Scientist: Our starting design is a nanobody against VF530, a DNA-binding protein from Pseudoalteromonas, with both chains numbered sequentially.

Target: MSAKEIYQNNPLQGVKLETILNELVDHFGWEILHAYLQINCFKKNPSILSSLKFLRKTQWAKEKIESFYMYKLLGYPKADDEQFQLPPRDRVVPSHHKARGPANLSLDDAQKLQEKKSKVARRFNSTPDNPWGQ

Starting nanobody: QVQLVESGGGLVQPGGSLRLSCAASGFTLYYYDLYWVRQAPGKGPEWLSHMESMSDTAKYTDSVKGRFTISRDNAKNTLYLQMNSLKPDDTAVYYCVAVVFRDGLLEYWGQGTQVTVSS

Backbone model:
């Protein structure tokens, strides 16, 4: 029984960073991408060229867009806990995982995510909200 | 087995410096939101600093801004808190906390390390 019968090729395999960025921008636009990913060069005067220069130098940003591409644009099920510990391109993907198509995302959804993160920080204080936790 | 282990606490004079370390095993810190939290005797817990998952972005509460610096060494899977210009009010147990939202909220806490700032 081959590994192909249990696992599939990682959907990111052979996909260039430029292709990922172009497809994400074409589908979601810069505003949605910035709201979710919090990558500064997506905010003010963004362009494919300037963003690629930043991404090629910045591993964390690269991984953010790779993860977003796989799980939000292609719509694969989330990685299991073991695979979550690996860079997106290094994850082993079960053959039964299927691309479910692009998520329907909004600025409101991004705001709700930021609110969840802020609630974690607020739990540790007895005073009003931390102004930096949003 | 998931574990966070803080170290580097101790007794220091006012104006002194300490660097706290938080070594993680069983998971990769990089993919978690990371916090330093302290608790002084008789007080509730206070968050001090936050490093966002998959990011170098750091935030600080007002009382430590400019004095404390959070950092992460991904190769060592270790979080740090550099504490400068320490004051008696900084005396507390310091915890590192790793947080992720996947199938609900998951939180991992270290055991804490004591920092005492006294003459």

How does it sit?

Colleague: Its CDR1 and CDR2 loops meet the target around Trp60 and Glu63, with CDR1 also against Phe84 and Gln85. CDR3 reaches target Lys78, Asp81 and Val120, while the framework covers target Phe124. These structures and every outcome are computed, not measured.

Scientist: The first step makes two swaps in the nanobody's CDR3, Val99Gly and Leu105Ile. Both old residues rest on target Val120. Is predicted binding stronger or weaker?

Colleague: Weaker, with no reliable pose. Removing one side chain and reshaping another may loosen the hydrophobic cover over Val120.

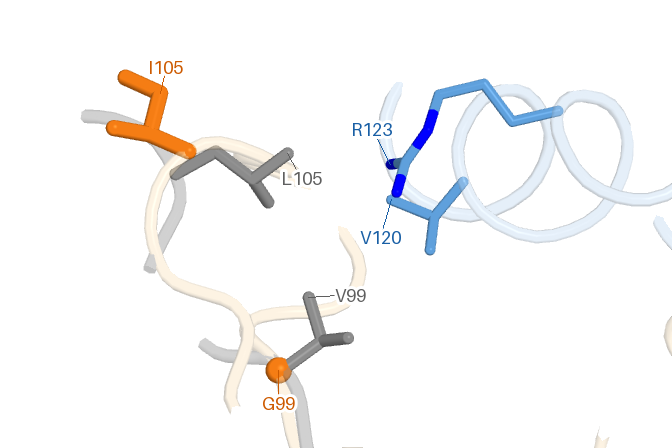
Val99Gly and Leu105Ile on the earlier pose near Val120 and Arg123, with old side chains gray, new ones orange and target residues blue. Throughout, dashed lines are the polar contacts of just the one model drawn; the text counts only contacts that most of the models share.

Scientist: Next come Glu52Tyr, Lys59Val and Arg102Gln. In CDR2, Glu52 has no steady partner and Lys59 lies against target Trp132. CDR3's Arg102 engages target Ala79, Asp81 and Phe84. True or false: predicted affinity rises.

Colleague: False; it falls sharply, and the pose is uncertain. Neutral glutamine cannot keep the Asp81 salt bridge, though any of the swaps could contribute.

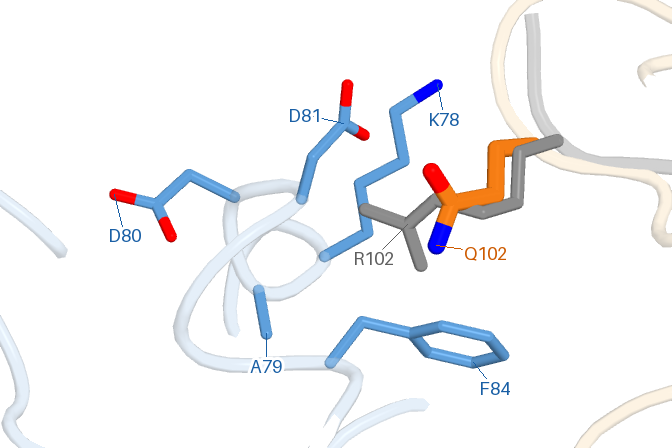
Arg102Gln on the earlier pose, near target Ala79, Asp81 and Phe84.

Scientist: Take Tyr32Val with Ser55Gly. CDR1's Tyr32 touches target Phe84 and hydrogen-bonds to Gln85; CDR2's Ser55 grazes target Trp60. Does this raise, lower or preserve predicted binding?

Colleague: It lowers it, leaving no dependable pose. Valine lacks tyrosine's reach and hydroxyl, and glycine may loosen CDR2.

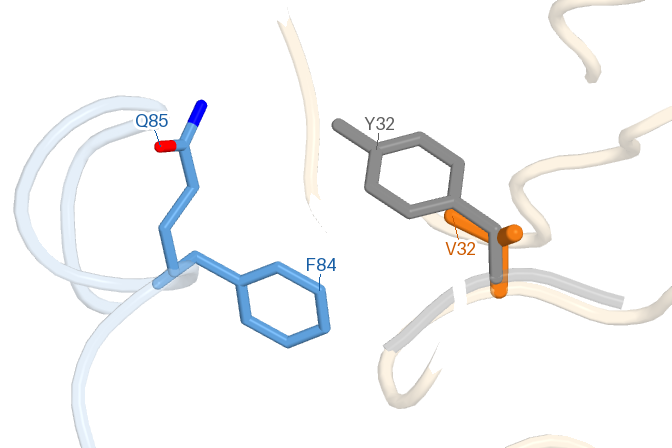
Tyr32Val beside target Phe84 and Gln85.

Scientist: What about Phe27Ser in CDR1 and Asp56Lys in CDR2? The originals only brush target Gln85 and Trp60, respectively.

Colleague: The modelled binding is weaker and the placement unclear. Such light contacts don't explain it; Phe27 might support its own loop.

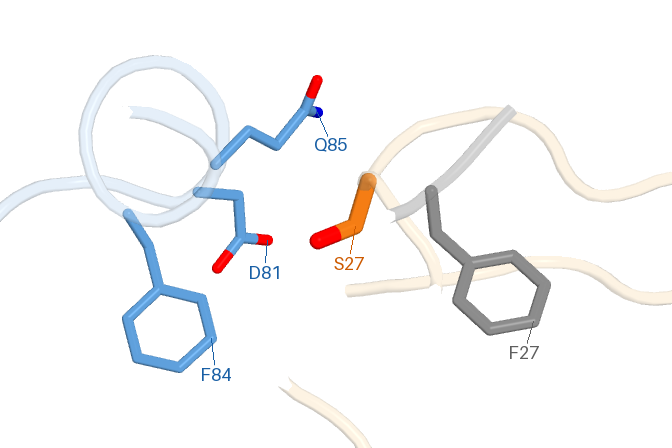
Phe27Ser near target Asp81, Phe84 and Gln85.

Scientist: Now Tyr32Phe and Tyr35Trp, both in CDR1. Tyr32 bonds to target Gln85, and Tyr35 sits against target Val120, Ala121 and Phe124. Would affinity go up?

Colleague: No, it is predicted to drop, without a settled pose. Phenylalanine lacks the bonding hydroxyl, and tryptophan may be too bulky.

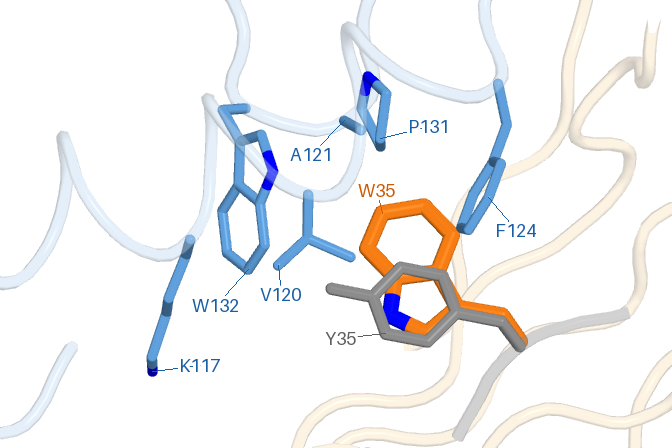
Tyr35Trp among target residues including Val120, Ala121 and Phe124.

Scientist: What does Val99Thr alone do, where valine touches target Val120?

Colleague: It lowers predicted binding, and no clear pose emerges. Threonine has a similar shape, but its hydroxyl may suit this nonpolar contact less well.

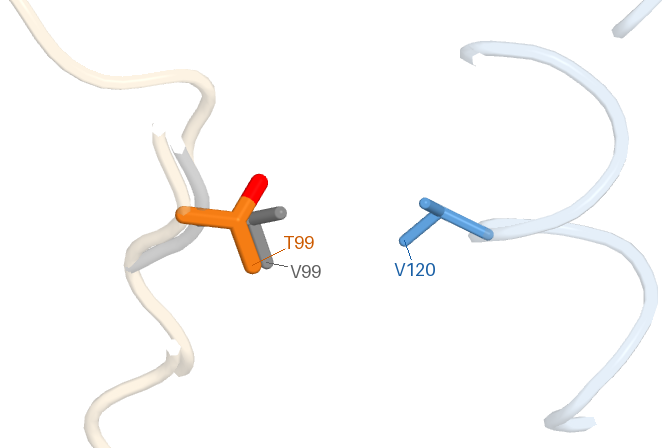
Val99Thr on the earlier pose, beside target Val120.

Scientist: Suppose Val99Thr comes with Ala58Thr in CDR2 and Leu106Arg in CDR3. Val99 touches target Val120; the other two have no steady partner. Stronger or weaker?

Colleague: Much stronger in the prediction, so this becomes the working design. Arg106 forms a salt bridge with target Asp81, Thr99 only skims Val120, and Thr58 has no steady partner. The bridge is a plausible cause, but no variant isolates it.

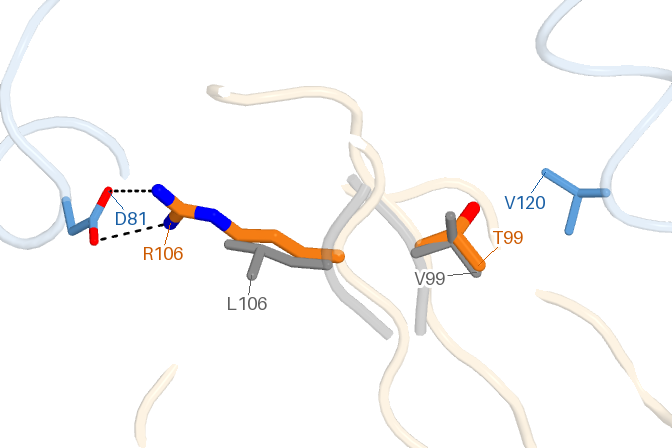
Val99Thr and Leu106Arg with target Asp81 and Val120.

Scientist: From there, Met54Arg. This CDR2 methionine lies along target Glu63 and Lys64, bonding to the latter through its backbone. True or false: predicted affinity improves.

Colleague: False; it drops steeply, with no trustworthy pose. Arginine could pair with Glu63, but may crowd the site or repel Lys64.

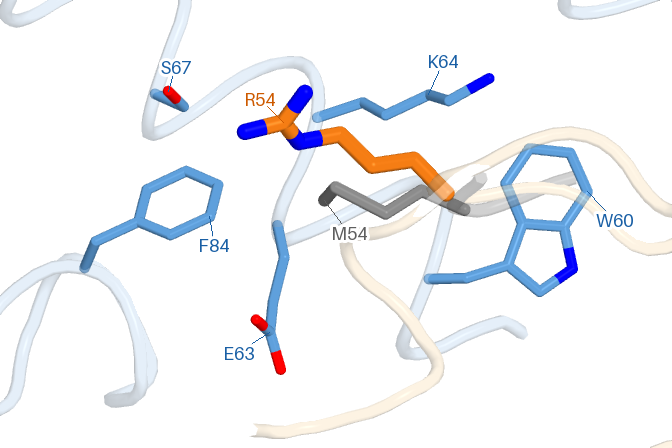
Met54Arg on the earlier pose, near target Trp60, Glu63 and Lys64.

Scientist: How does Lys59Asp affect binding, given that lysine leans on target Trp132?

Colleague: Predicted binding falls a long way. Asp59 finds no steady partner, probably being too short to lie along the ring.

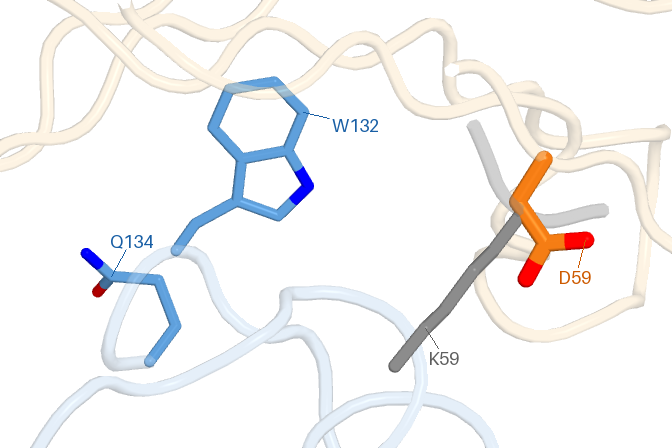
Lys59Asp near target Trp132 and Gln134.

Scientist: Consider Phe27Leu, Asp56Ile and Arg102Val. Phe27 grazes target Gln85, Asp56 now hydrogen-bonds to target Trp60, and Arg102 holds target Ala79, Asp81 and Phe84. Stronger or weaker?

Colleague: Far weaker, as modelled, and the pose is unresolved. Isoleucine and valine cannot supply those polar side-chain bonds, which may explain it.

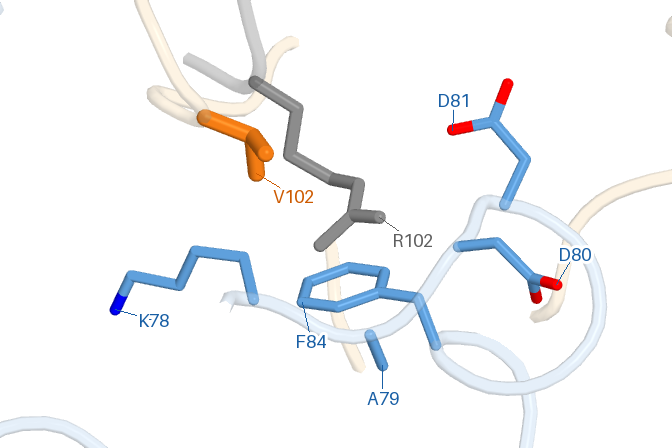
Arg102Val near target Ala79, Asp81 and Phe84.

Scientist: Next are Tyr31Gly and Asp33Glu in CDR1. Tyr31 hydrogen-bonds to target Glu63 and covers Phe84, Gln85 and Leu86; Asp33 brushes target Lys117. Does affinity climb?

Colleague: No, the prediction is a large drop, with no convincing pose. Glycine gives up a well-connected side chain, though Glu33 may share the blame.

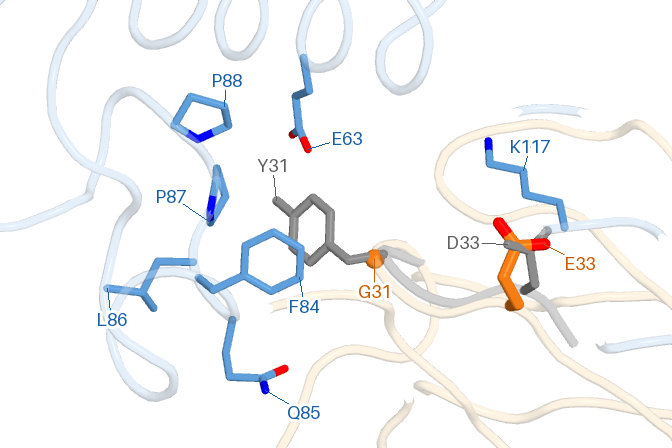
Tyr31Gly and Asp33Glu with target residues including Glu63, Phe84 and Lys117.

Scientist: And Tyr31Arg with Tyr35Met? Tyr31 has those same partners, and Tyr35 now touches target Val120 and Trp132. Is binding raised, lowered or preserved?

Colleague: Raised, by prediction, making this the working design. Arg31 forms a salt bridge with target Glu63 and hydrogen-bonds to the backbone of Phe84, Gln85 and Leu86, despite positive Arg91 nearby. Met35 meets target Phe124. Arginine's long, hydrogen-donating side chain seems to suit the site, but either swap could help.

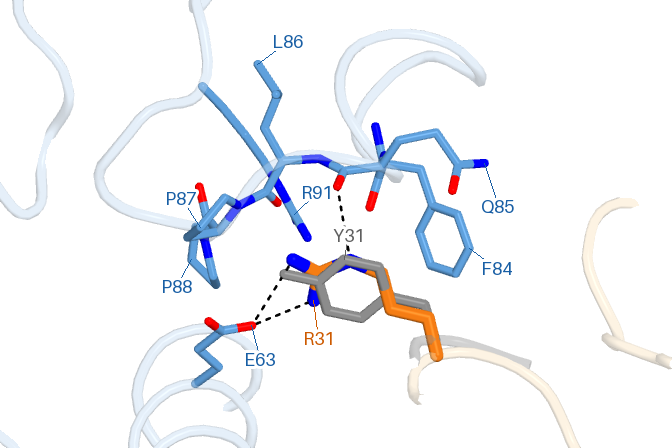
Tyr31Arg near target Glu63, Phe84, Gln85, Leu86 and Arg91.

Scientist: Then Met35Tyr, Ser53Asp and Arg102Glu. Met35 touches target Phe124, CDR2's Ser53 skims target Lys64 and Lys117, and Arg102 still pairs with target Asp81. Stronger or weaker?

Colleague: Predicted to be much weaker. Tyr35 contacts target Val120, Ala121 and Phe124, while Asp53 and Glu102 form salt bridges with target Lys117 and Lys78, respectively. These gains may not repay losing arginine's hold on Ala79, Asp81 and Phe84.

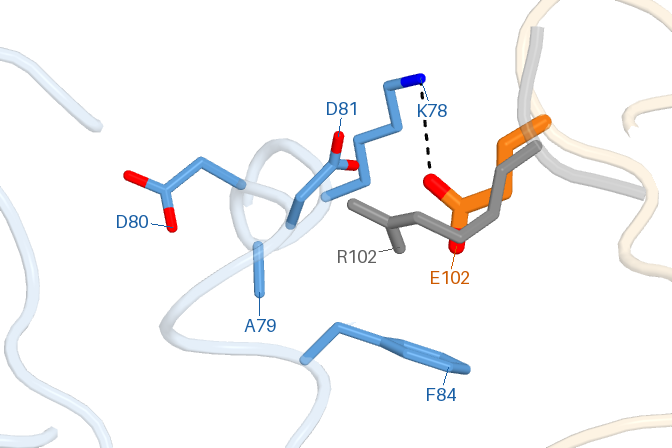
Arg102Glu near target Lys78, Asp81 and Phe84.

Scientist: Take Tyr32Ala, Ser53Val and Phe101Trp. Tyr32 engages target Phe84 and Gln85, Ser53 makes those glancing contacts, and CDR3's Phe101 lies on target Lys116 and Lys117. True or false: predicted affinity increases.

Colleague: False; it plunges, and the placement is doubtful. Alanine cannot replace Tyr32's ring or hydroxyl, and the other swaps may add crowding.

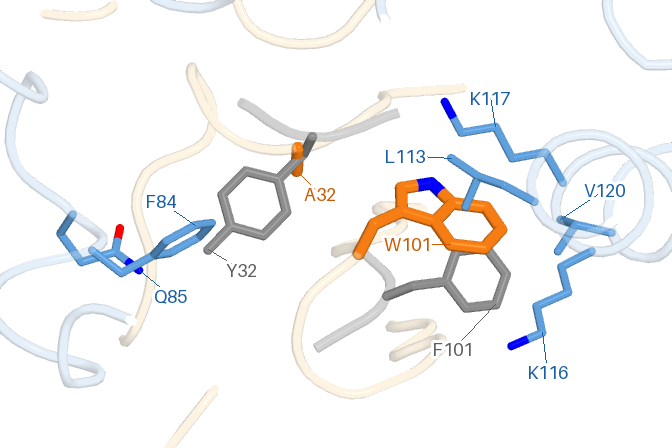
Tyr32Ala and Phe101Trp near target Phe84, Gln85, Lys116 and Lys117.

Scientist: What does Tyr30Leu do? This CDR1 tyrosine touches target Trp60 and Glu63, hydrogen-bonding to the latter.

Colleague: It raises predicted binding and becomes the working design. Leu30 keeps only the Trp60 contact, so nonpolar packing appears sufficient here. Elsewhere, binder Trp47 and His50 gain contacts with target Arg122 and Ala121, while Met35 leaves Phe124 and Trp47 loses a bond to Asn125.

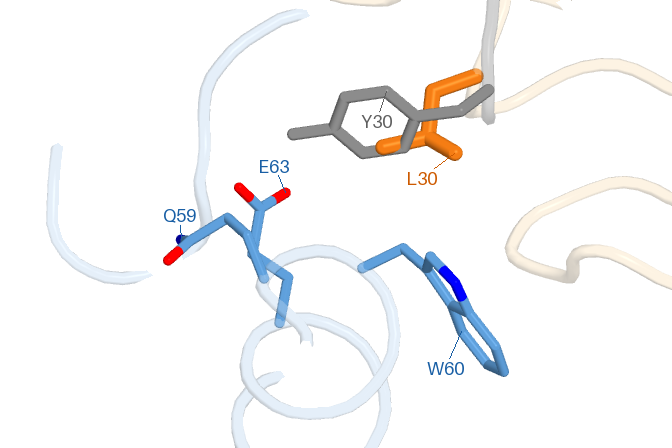
Tyr30Leu beside target Gln59, Trp60 and Glu63.

Scientist: Now Arg31Glu, where arginine binds target Glu63 and the backbone from Phe84 to Leu86. Stronger or weaker?

Colleague: Far weaker in the prediction. Glu31 still touches Phe84 and pairs with target Arg91, but loses the other bonds. It cannot donate to backbone oxygens and probably repels Glu63.

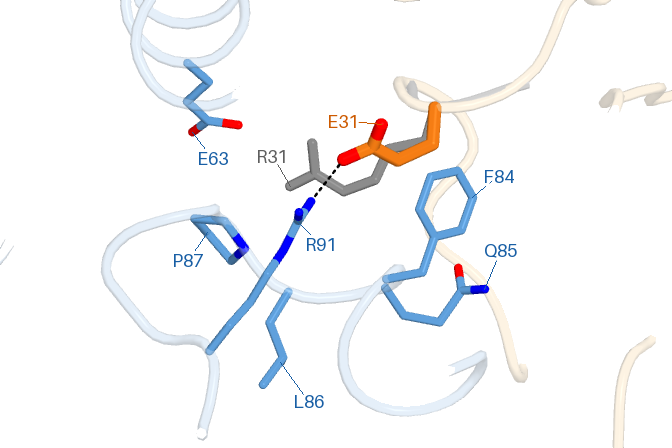
Arg31Glu near target Glu63, Phe84 and Arg91.

Scientist: How about Thr28Ala, Phe101Ala and Arg106His? CDR1's Thr28 bonds to target Gln85, Phe101 covers target Lys116, Lys117 and Val120, and Arg106 pairs with target Asp81. Is affinity boosted?

Colleague: No, predicted affinity falls heavily and the pose shifts. Ala28 keeps only its backbone bond to Gln85, while Ala101 and His106 have no steady partners. The losses probably add up.

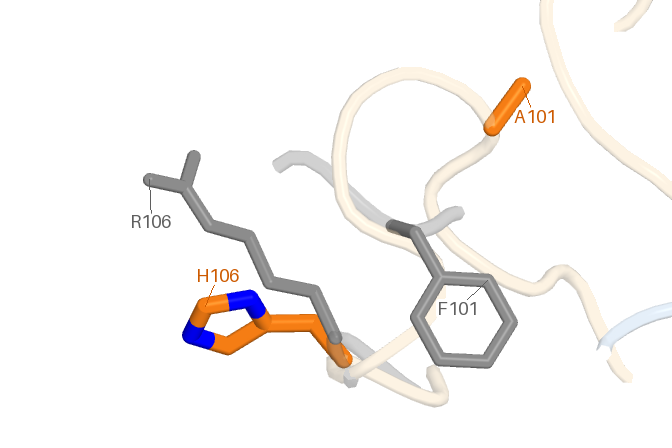
Phe101Ala and Arg106His, with the old binder laid onto the new pose and no target residue close enough to draw.

Scientist: Which design comes out best?

Colleague: The one carrying Tyr30Leu, Tyr31Arg, Tyr35Met, Ala58Thr, Val99Thr and Leu106Arg. It is predicted to bind far better than the start, with a confidently modelled interface.

Final nanobody: QVQLVESGGGLVQPGGSLRLSCAASGFTLLRYDLMWVRQAPGKGPEWLSHMESMSDTTKYTDSVKGRFTISRDNAKNTLYLQMNSLKPDDTAVYYCVATVFRDGLREYWGQGTQVTVSS

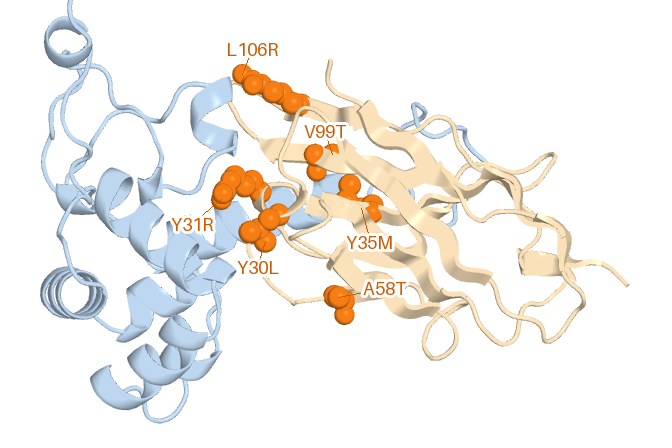
The final complex, with the target pale blue, the binder pale orange and side chains that differ from the start as orange spheres.

Scientist: So what does this target want from a binder?

Colleague: The predictions favor arginine at binder position 31, linking target Glu63 to the backbone around Gln85, and at 102 and 106, facing target Asp81. They favor leucine at 30 against target Trp60, methionine at 54 along Glu63 and Lys64, and tyrosine at 32 against Phe84 and Gln85. Binder Phe101, Leu105 and the framework's Val37, Trp47 and Trp109 supply hydrophobic cover from target Lys116 to Phe124.

They disfavor acidic residues at binder positions 31 and 59, and arginine at 54. Replacing Tyr32, Phe101 or Arg102 also looks risky, though those swaps always came with others. A new salt bridge may not be worth the contacts it displaces.